Q: The target is a phage protein from Bacillaceae, possibly one domain of it: MKVMDVIQHLQDVKPFDYYANDFPHSAGNCAFVRFNEGGAPNAYLLELANPNLQIAVRHKRGSEAERISYDIFDYLNGKFHFEMGDTYVYSMLAQQSEPIYVGTDDNGRTIYSLNIACKVRR

The starting design is a 69-residue minibinder: QRRYRFEEILRDLSAEEAEEFKKKHNLTLLDKDPESGTDIYKDEDGVLILFAFNPKTGKYDADIYERER

Predicted structure:
């Protein structure tokens, strides 16, 4: 599963300013999409992968960072049997009960983070 | 290391139909994942069958993976 396929999917259904892997220095209110370590591929079927998807939302208004992070979280958590770009997704399940406030950036923008465990066919 | 090629076979199986398929083809369970609802079986020829449960519909898909030569 490619980061840009996740970004394109989210842009279509939850429009926002998405970036790959990190918050750009020059961007303001934005989100990033990246993969964390995740799980190993299935030992019997290497095409069956276990990526861990991280989405972080940064916004100058704390209530907006929260609202946007929950909107994305509620959309992704508990989705089954769908395509994301060229990847078939068997499941997406959140690794926490809610998006997590993780602090502020150097300019005081509020940051929320969420992690989704995925089961995918590559 | 060998890779498998995907071939989709059956969609929207009831629980009964999924069990009937496993019995008919003498499938052996290899791996179970309750969280994602993806269980992997094999037949006696080494073909892998992934049963993917969809909790929103209550149905299974059976995805077939054959070894590439």
């Amino acid at each position: 599963m490619k980061v840009m396929d996740v970004i394109q999917h989210l842009q279509d259904v939850k429009p926002f300013d998405y970036y790959a892997n990190d918050f750009p220095h020059s961007a303001g209110n934005c989100a990033f999409v990246r993969f964390n370590e995740g799980g190993a591929p299935n030992a019997y079927l290497l095409e069956l992968a276990n990526p861990n998807l991280q989405i972080a939302v940064r916004h100058k208004r704390g209530s907006e960072a929260e609202r946007i992070s929950y909107d994305i979280f509620d959309y992704l958590n508990g989705k089954f049997h769908f395509e994301m770009g060229d990847t078939y997704v068997y499941s997406m399940l959140a690794q926490q009960s809610e998006p997590i406030y993780v602090g502020t950036d150097d300019n005081g923008r509020t940051i929320y983070s969420l992690n989704i465990a995925c089961k995918v066919r590559r | 290391q060998r890779r498998y090629r995907f071939e989709e076979i059956l969609r929207d199986l009831s629980a009964e139909e999924a069990e009937e398929f496993k019995k008919k083809h003498n499938l052996t369970l290899l791996d179970k994942d309750p969280e994602s609802g993806t269980d992997i079986y094999k037949d006696e020829d080494g073909v892998l069958i992934l049963f993917a449960f969809n909790p929103k519909t209550g149905k299974y898909d059976a995805d077939i993976y054959e070894r590439e030569r």

How does it sit on the target?

A: The structures and outcomes here are all computational predictions, not experimental measurements. The binder's strands lay Y4, L30, I40, L48, L50 and Y65 against a target loop carrying Y44, L45 and L48. Binder T38, L50, A52, D63 and Y65 surround target Y90. Binder D33 and D63 form salt bridges with target K119 and R121, while binder P55 and K56 rest on target F80.

Q: With that as the parent sequence, what is the expected effect of L50->M/F53->P?

A: Binding is expected to diminish greatly. In binder strand 4, M50 still touches target L48 and Y90, and P53 keeps the backbone hydrogen bond to target H81. Proline may strain the strand, though these contacts don't explain the loss.

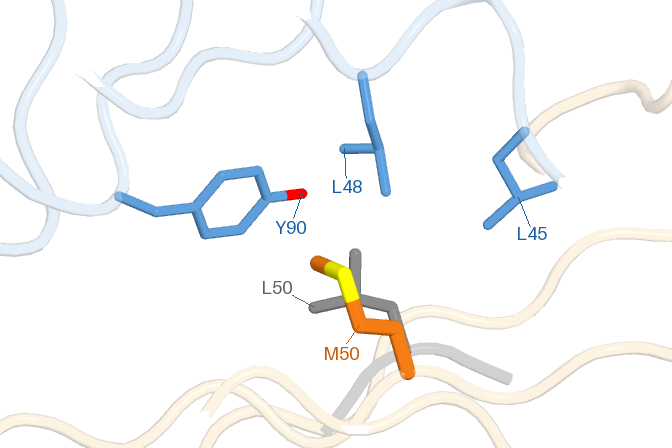
L50->M beside target L45, L48 and Y90, with the old side chain gray, the new one orange and target residues blue. Dashes in these pictures mark polar contacts in a single prediction; the text follows the consensus of the predictions, so the two can differ.

Q: What would you expect from F6->W/D33->A?

A: Much weaker predicted binding, with no reliable placement of the binder. In the parent sequence, F6 lies against target R121 and D33 pairs with target K119. Alanine removes that charge, and tryptophan may be too bulky.

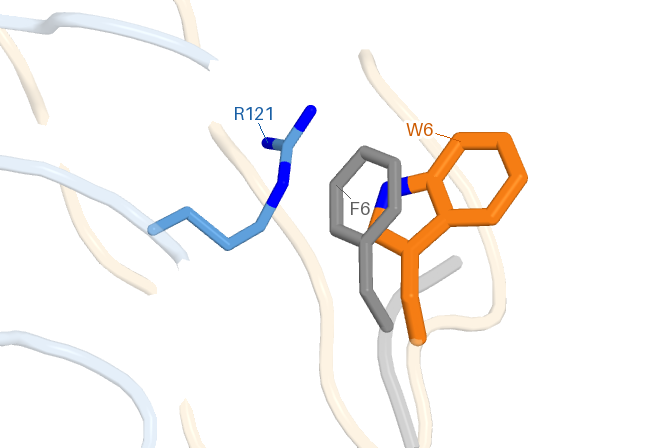
F6->W near target R121, overlaid on the parent's pose.

Q: Does the D33->Y/D63->P variant gain or lose affinity?

A: It is predicted to lose a great deal, and its pose is uncertain. The acids that pair with target K119 and R121 both disappear, and proline may also distort binder strand 5.

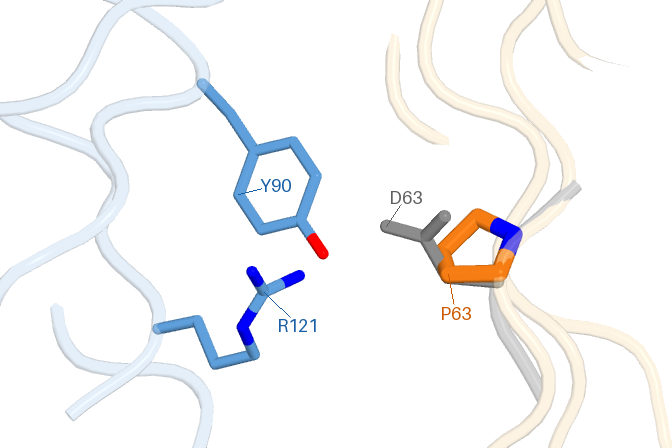
D63->P near target Y90 and R121, overlaid on the parent's pose.

Q: Is T38->L/N54->S an upgrade or a downgrade?

A: A large predicted downgrade. L38, in strand 3, reaches target L48 and K119 as well as Y90. S54 still touches target H81, but binder F53 loses its backbone bond there. Leucine may fit poorly despite touching more.

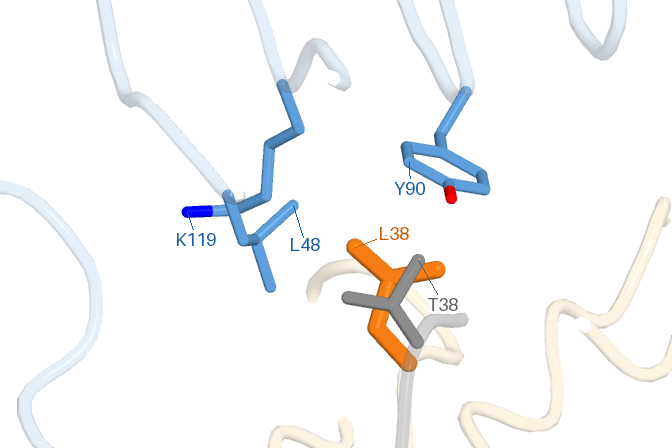
T38->L among target L48, Y90 and K119.

Q: Does L30->V/D33->P strengthen or weaken the complex?

A: It weakens the modeled complex. Both mutations lie in strand 2. V30 keeps the contact with target Y44, but P33 only grazes target N42 and K119, making the lost salt bridge a plausible cause.

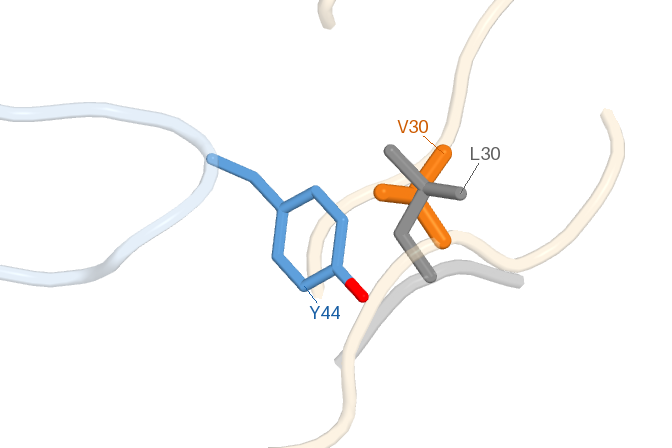
L30->V beside target Y44.

Q: How should F6->R/Y65->E affect binding?

A: It is expected to diminish binding sharply. Binder F6 and Y65 both lean on target R121, and Y65 also meets target L45 and Y90. The variant trades those contacts for likely repulsion, putting R6 near positive target R121 and E65 near negative target E47.

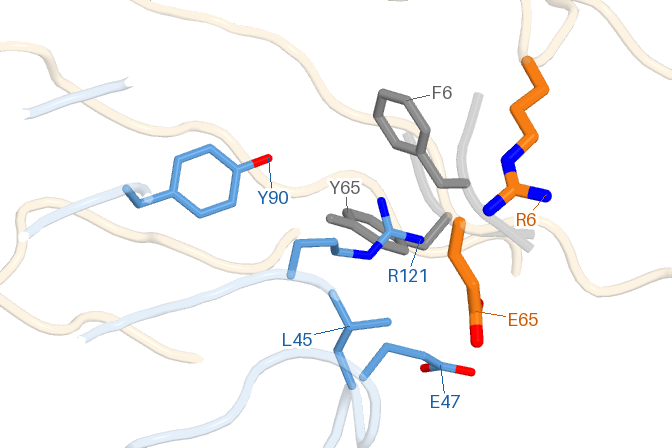
Y65->E and F6->R with target L45, E47, Y90 and R121.

Q: What would you expect with L30->K/P55->Y?

A: Expect weaker binding. K30 still lies against target Y44, and Y55, in a loop, against target F80. Elsewhere, binder Y65 leaves target R121 while binder R11 gains a salt bridge to target E83. These mixed changes give no clear cause.

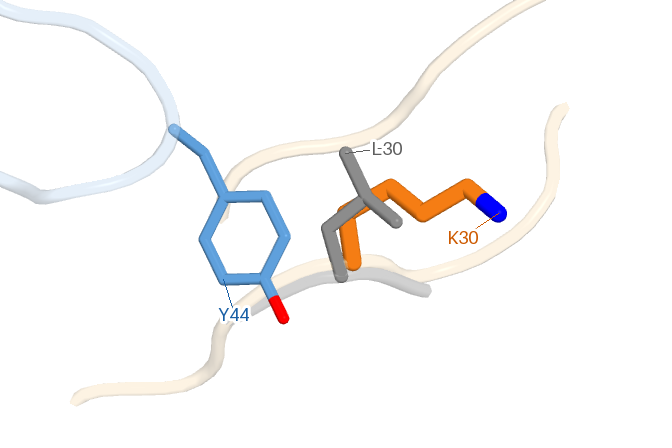
L30->K beside target Y44.

Q: Does D31->T/I40->Y gain or lose affinity against the parent sequence?

A: It loses heavily in the prediction. Binder D31 hydrogen-bonds to target N42 and touches target Y44, whereas T31 does neither. Y40 takes up a bond to that asparagine but gives up isoleucine's contact with target L45, and binder L30 leaves target Y44. The nonpolar grip on this loop seems to loosen.

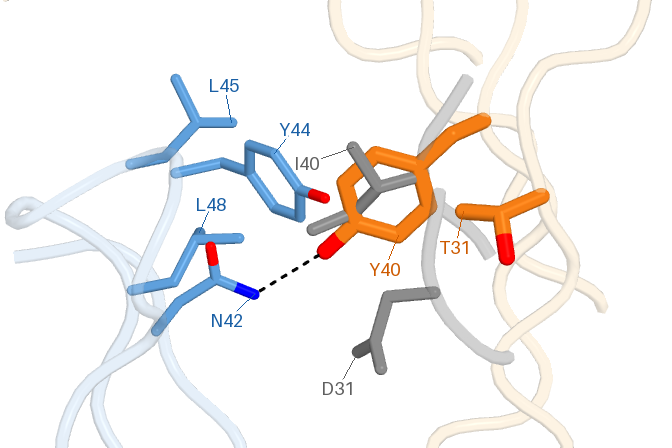
I40->Y and D31->T with target N42, Y44, L45 and L48.

Q: Would P55->A/K56->H be an upgrade or a downgrade?

A: A downgrade, as modeled. Both loop positions still touch target F80, and H56 adds a hydrogen bond to the backbone of target G78. The contacts don't explain the decline, though losing proline might make the loop too flexible.

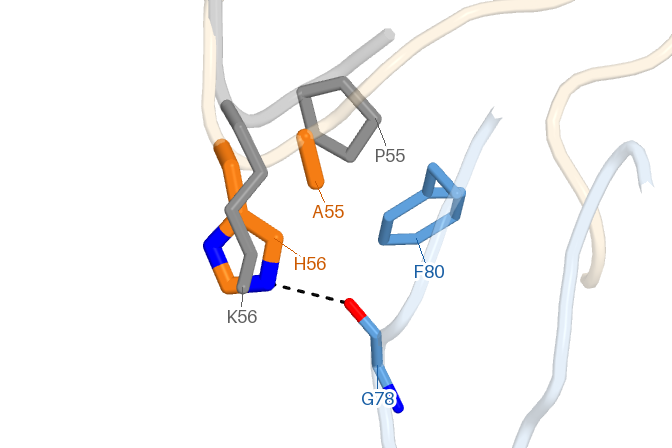
K56->H and P55->A near target G78 and F80.

Q: Does T38->A/F53->W make the complex stronger or weaker?

A: Far weaker, by prediction. A38 loses threonine's contact with target Y90, probably because it is too short. W53 keeps the backbone bond to target H81, but its larger ring finds no new partner.

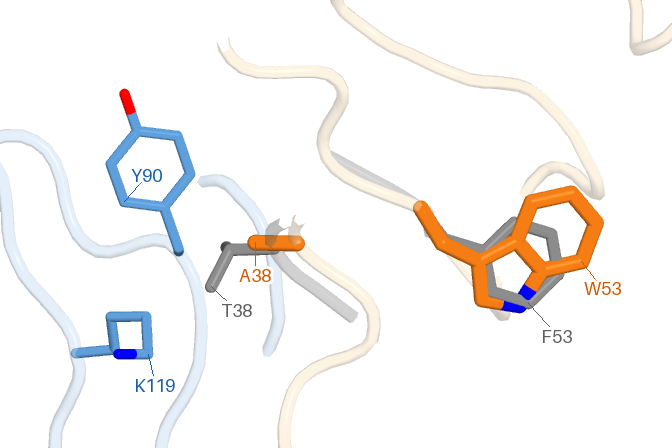
F53->W and T38->A with target Y90 and K119.

Q: In short, what is the expected effect of S36->D/T38->I?

A: It is expected to diminish binding. D36, in a loop, adds a salt bridge to serine's contact with target K119, and I38 touches that lysine while keeping target Y90. Those gains leave the result unexplained, although position 38 may prefer threonine's size and polarity.

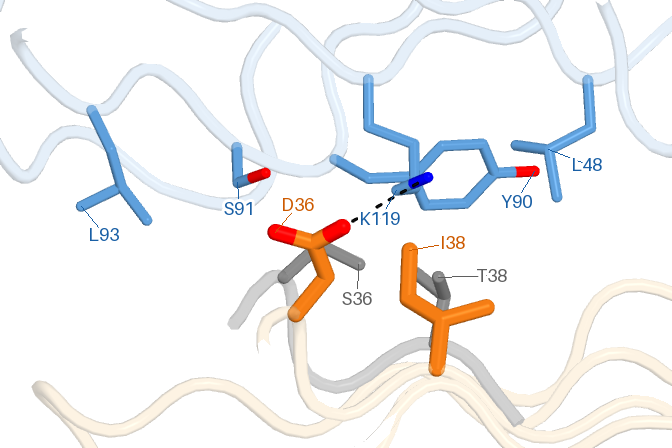
T38->I and S36->D with target L48, Y90, S91, L93 and K119.

Q: What if D31->E/E35->Q is applied?

A: Expect roughly unchanged binding, so the parent sequence stays. E31 preserves the hydrogen bond to target N42 and the contact with target Y44, suggesting that either acid serves. Q35 only brushes target L93, where E35 rests, so that loop contact may matter little.

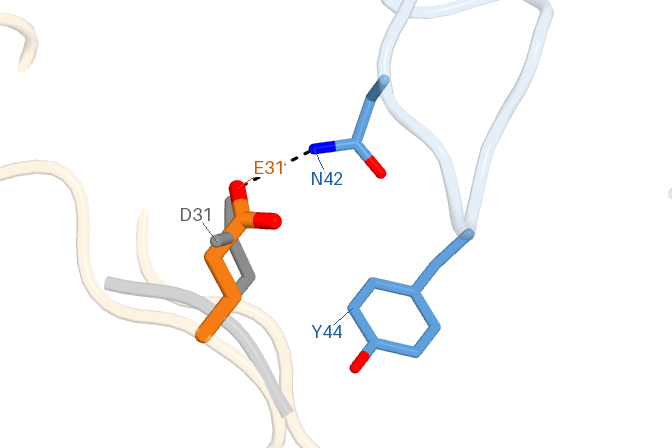
D31->E beside target N42 and Y44.

Q: Does the L30->S/E35->Y variant gain or lose affinity?

A: It loses predicted affinity. S30 still touches target Y44 and adds a backbone hydrogen bond to it, while Y35 keeps target L93 and bonds to target Q95. The new bonds may not make up for leucine's larger nonpolar surface.

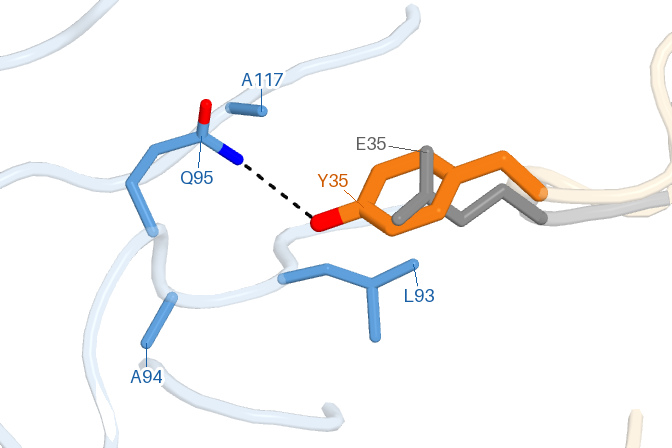
E35->Y with target L93, A94, Q95 and A117.

Q: For binding, is A52->I/P55->I an upgrade or a downgrade?

A: A severe predicted downgrade, with no dependable pose. In the parent sequence, A52 sits against target Y90 and P55 against target F80. Isoleucine may overfill the space at 52, or change the loop's shape at 55.

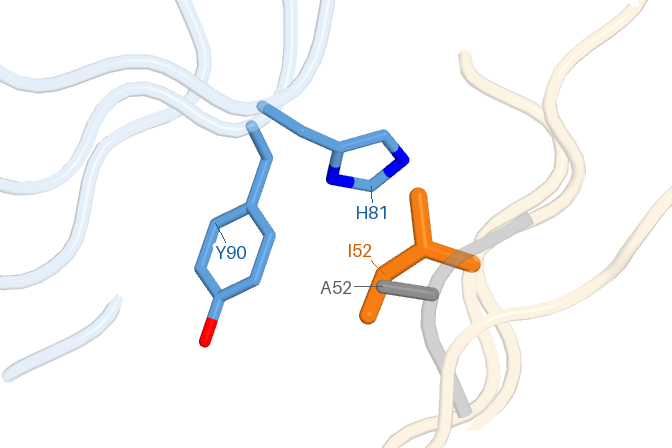
A52->I near target H81 and Y90.

Q: Does L30->N/L48->S strengthen or weaken the complex?

A: It is predicted to weaken it greatly, and the binder finds no convincing position. The two binder leucines normally cover target Y44 and L45, respectively. Polar replacements are probably poor partners for that greasy patch.

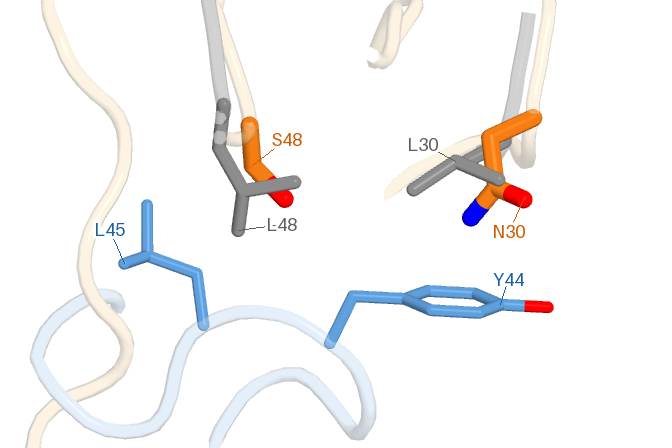
L48->S and L30->N near target Y44 and L45, overlaid on the parent's pose.

Q: What effect is expected from T28->I/K56->N?

A: It is expected to enhance binding, and this variant becomes the parent sequence. N56 exchanges lysine's contact with target F80 for a hydrogen bond to the backbone of target G78, a job suited to a short amide. Position 28 has no stable target contact before or after, though isoleucine may steady strand 2. Neither mutation can take sole credit, especially as H56 makes a bond to the same backbone in a poorer variant.

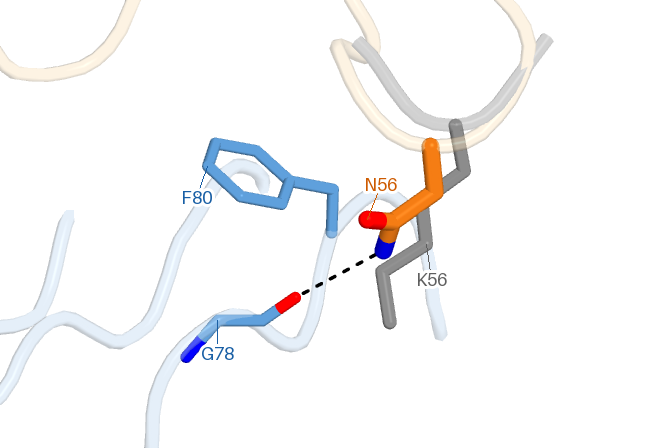
K56->N near target G78 and F80.

Q: What would you expect from D33->P/A52->D on this parent sequence?

A: Expect much weaker binding. P33 gives up the salt bridge to target K119. D52 forms one instead and hydrogen-bonds to target H81 while staying against target Y90, but binder T38 leaves that ring. Burying a charge in alanine's place may cost more than the new bonds return.

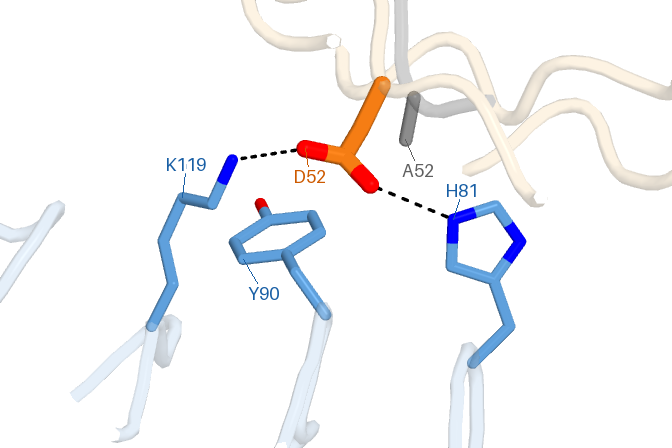
A52->D with target H81, Y90 and K119.

Q: Does R11->K/D63->E gain or lose affinity?

A: It gains predicted affinity and becomes the parent sequence. E63 keeps aspartate's hydrogen bond and contact with target Y90 and its salt bridge to target R121. K11, in strand 1, loses arginine's faint touch on target Y88. Binder F53 regains its backbone bond to target H81, and binder N56 bonds to the backbone of target F80, while binder Y4, F6 and I40 lose contacts with target E47, R121 and L45, respectively. The longer acid may let the sheet settle better, but neither mutation is tried alone.

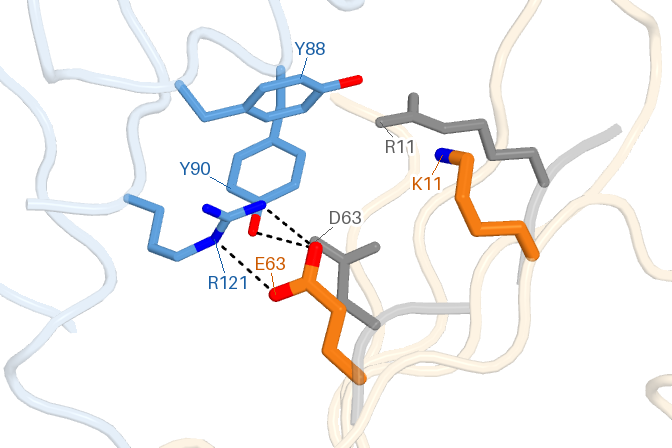
D63->E and R11->K with target Y88, Y90 and R121.

Q: Does Q1->D/D33->G strengthen or weaken the complex?

A: It weakens the predicted complex. In the parent sequence, Q1 bonds to the backbone of target N42 and A43 and touches target A43 and L46, while D33 pairs with target K119. Neither replacement holds a contact, and a new bond from binder R2 to target A43 apparently falls short of compensating.

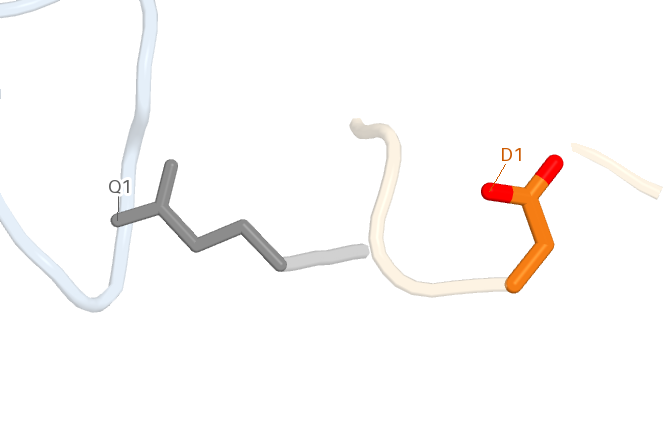
Q1->D, with the old binder overlaid on the new pose and no target residue close enough to draw.

Q: Which design is best overall?

A: The predictions favor the one carrying R11->K/T28->I/K56->N/D63->E, whose interface is modeled with confidence: QRRYRFEEILKDLSAEEAEEFKKKHNLILLDKDPESGTDIYKDEDGVLILFAFNPNTGKYDAEIYERER

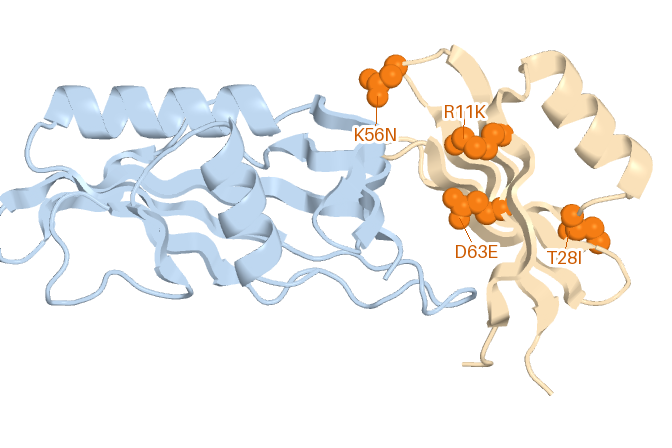
The final complex, with the target pale blue, the binder pale orange and side chains that differ from the start as orange spheres.

Q: What does this target want from a binder?

A: The predictions favor nonpolar cover for target Y44, L45 and L48, supplied by binder Y4, L30, I40, L48, L50 and Y65. Beside target Y90, they favor threonine at binder position 38 and a small alanine at 52. Acids suit the target's positive charges: binder D33 for K119 and binder E63 for R121. Either acid appears to work at binder position 31, facing target N42. Along target F80 and H81, the favored arrangement is binder P55 and N56, with a backbone bond from F53.

Because the mutations come in pairs, these preferences are inferences. Still, every variant replacing binder L30, D33, T38, A52 or P55 fares worse. The predictions also argue against prolines in the strands, polar residues on the greasy patch, and like charges near target E47 or R121. An added hydrogen bond or salt bridge is no assurance of better predicted binding, so the favored changes are those that preserve the central packing and both charge pairs.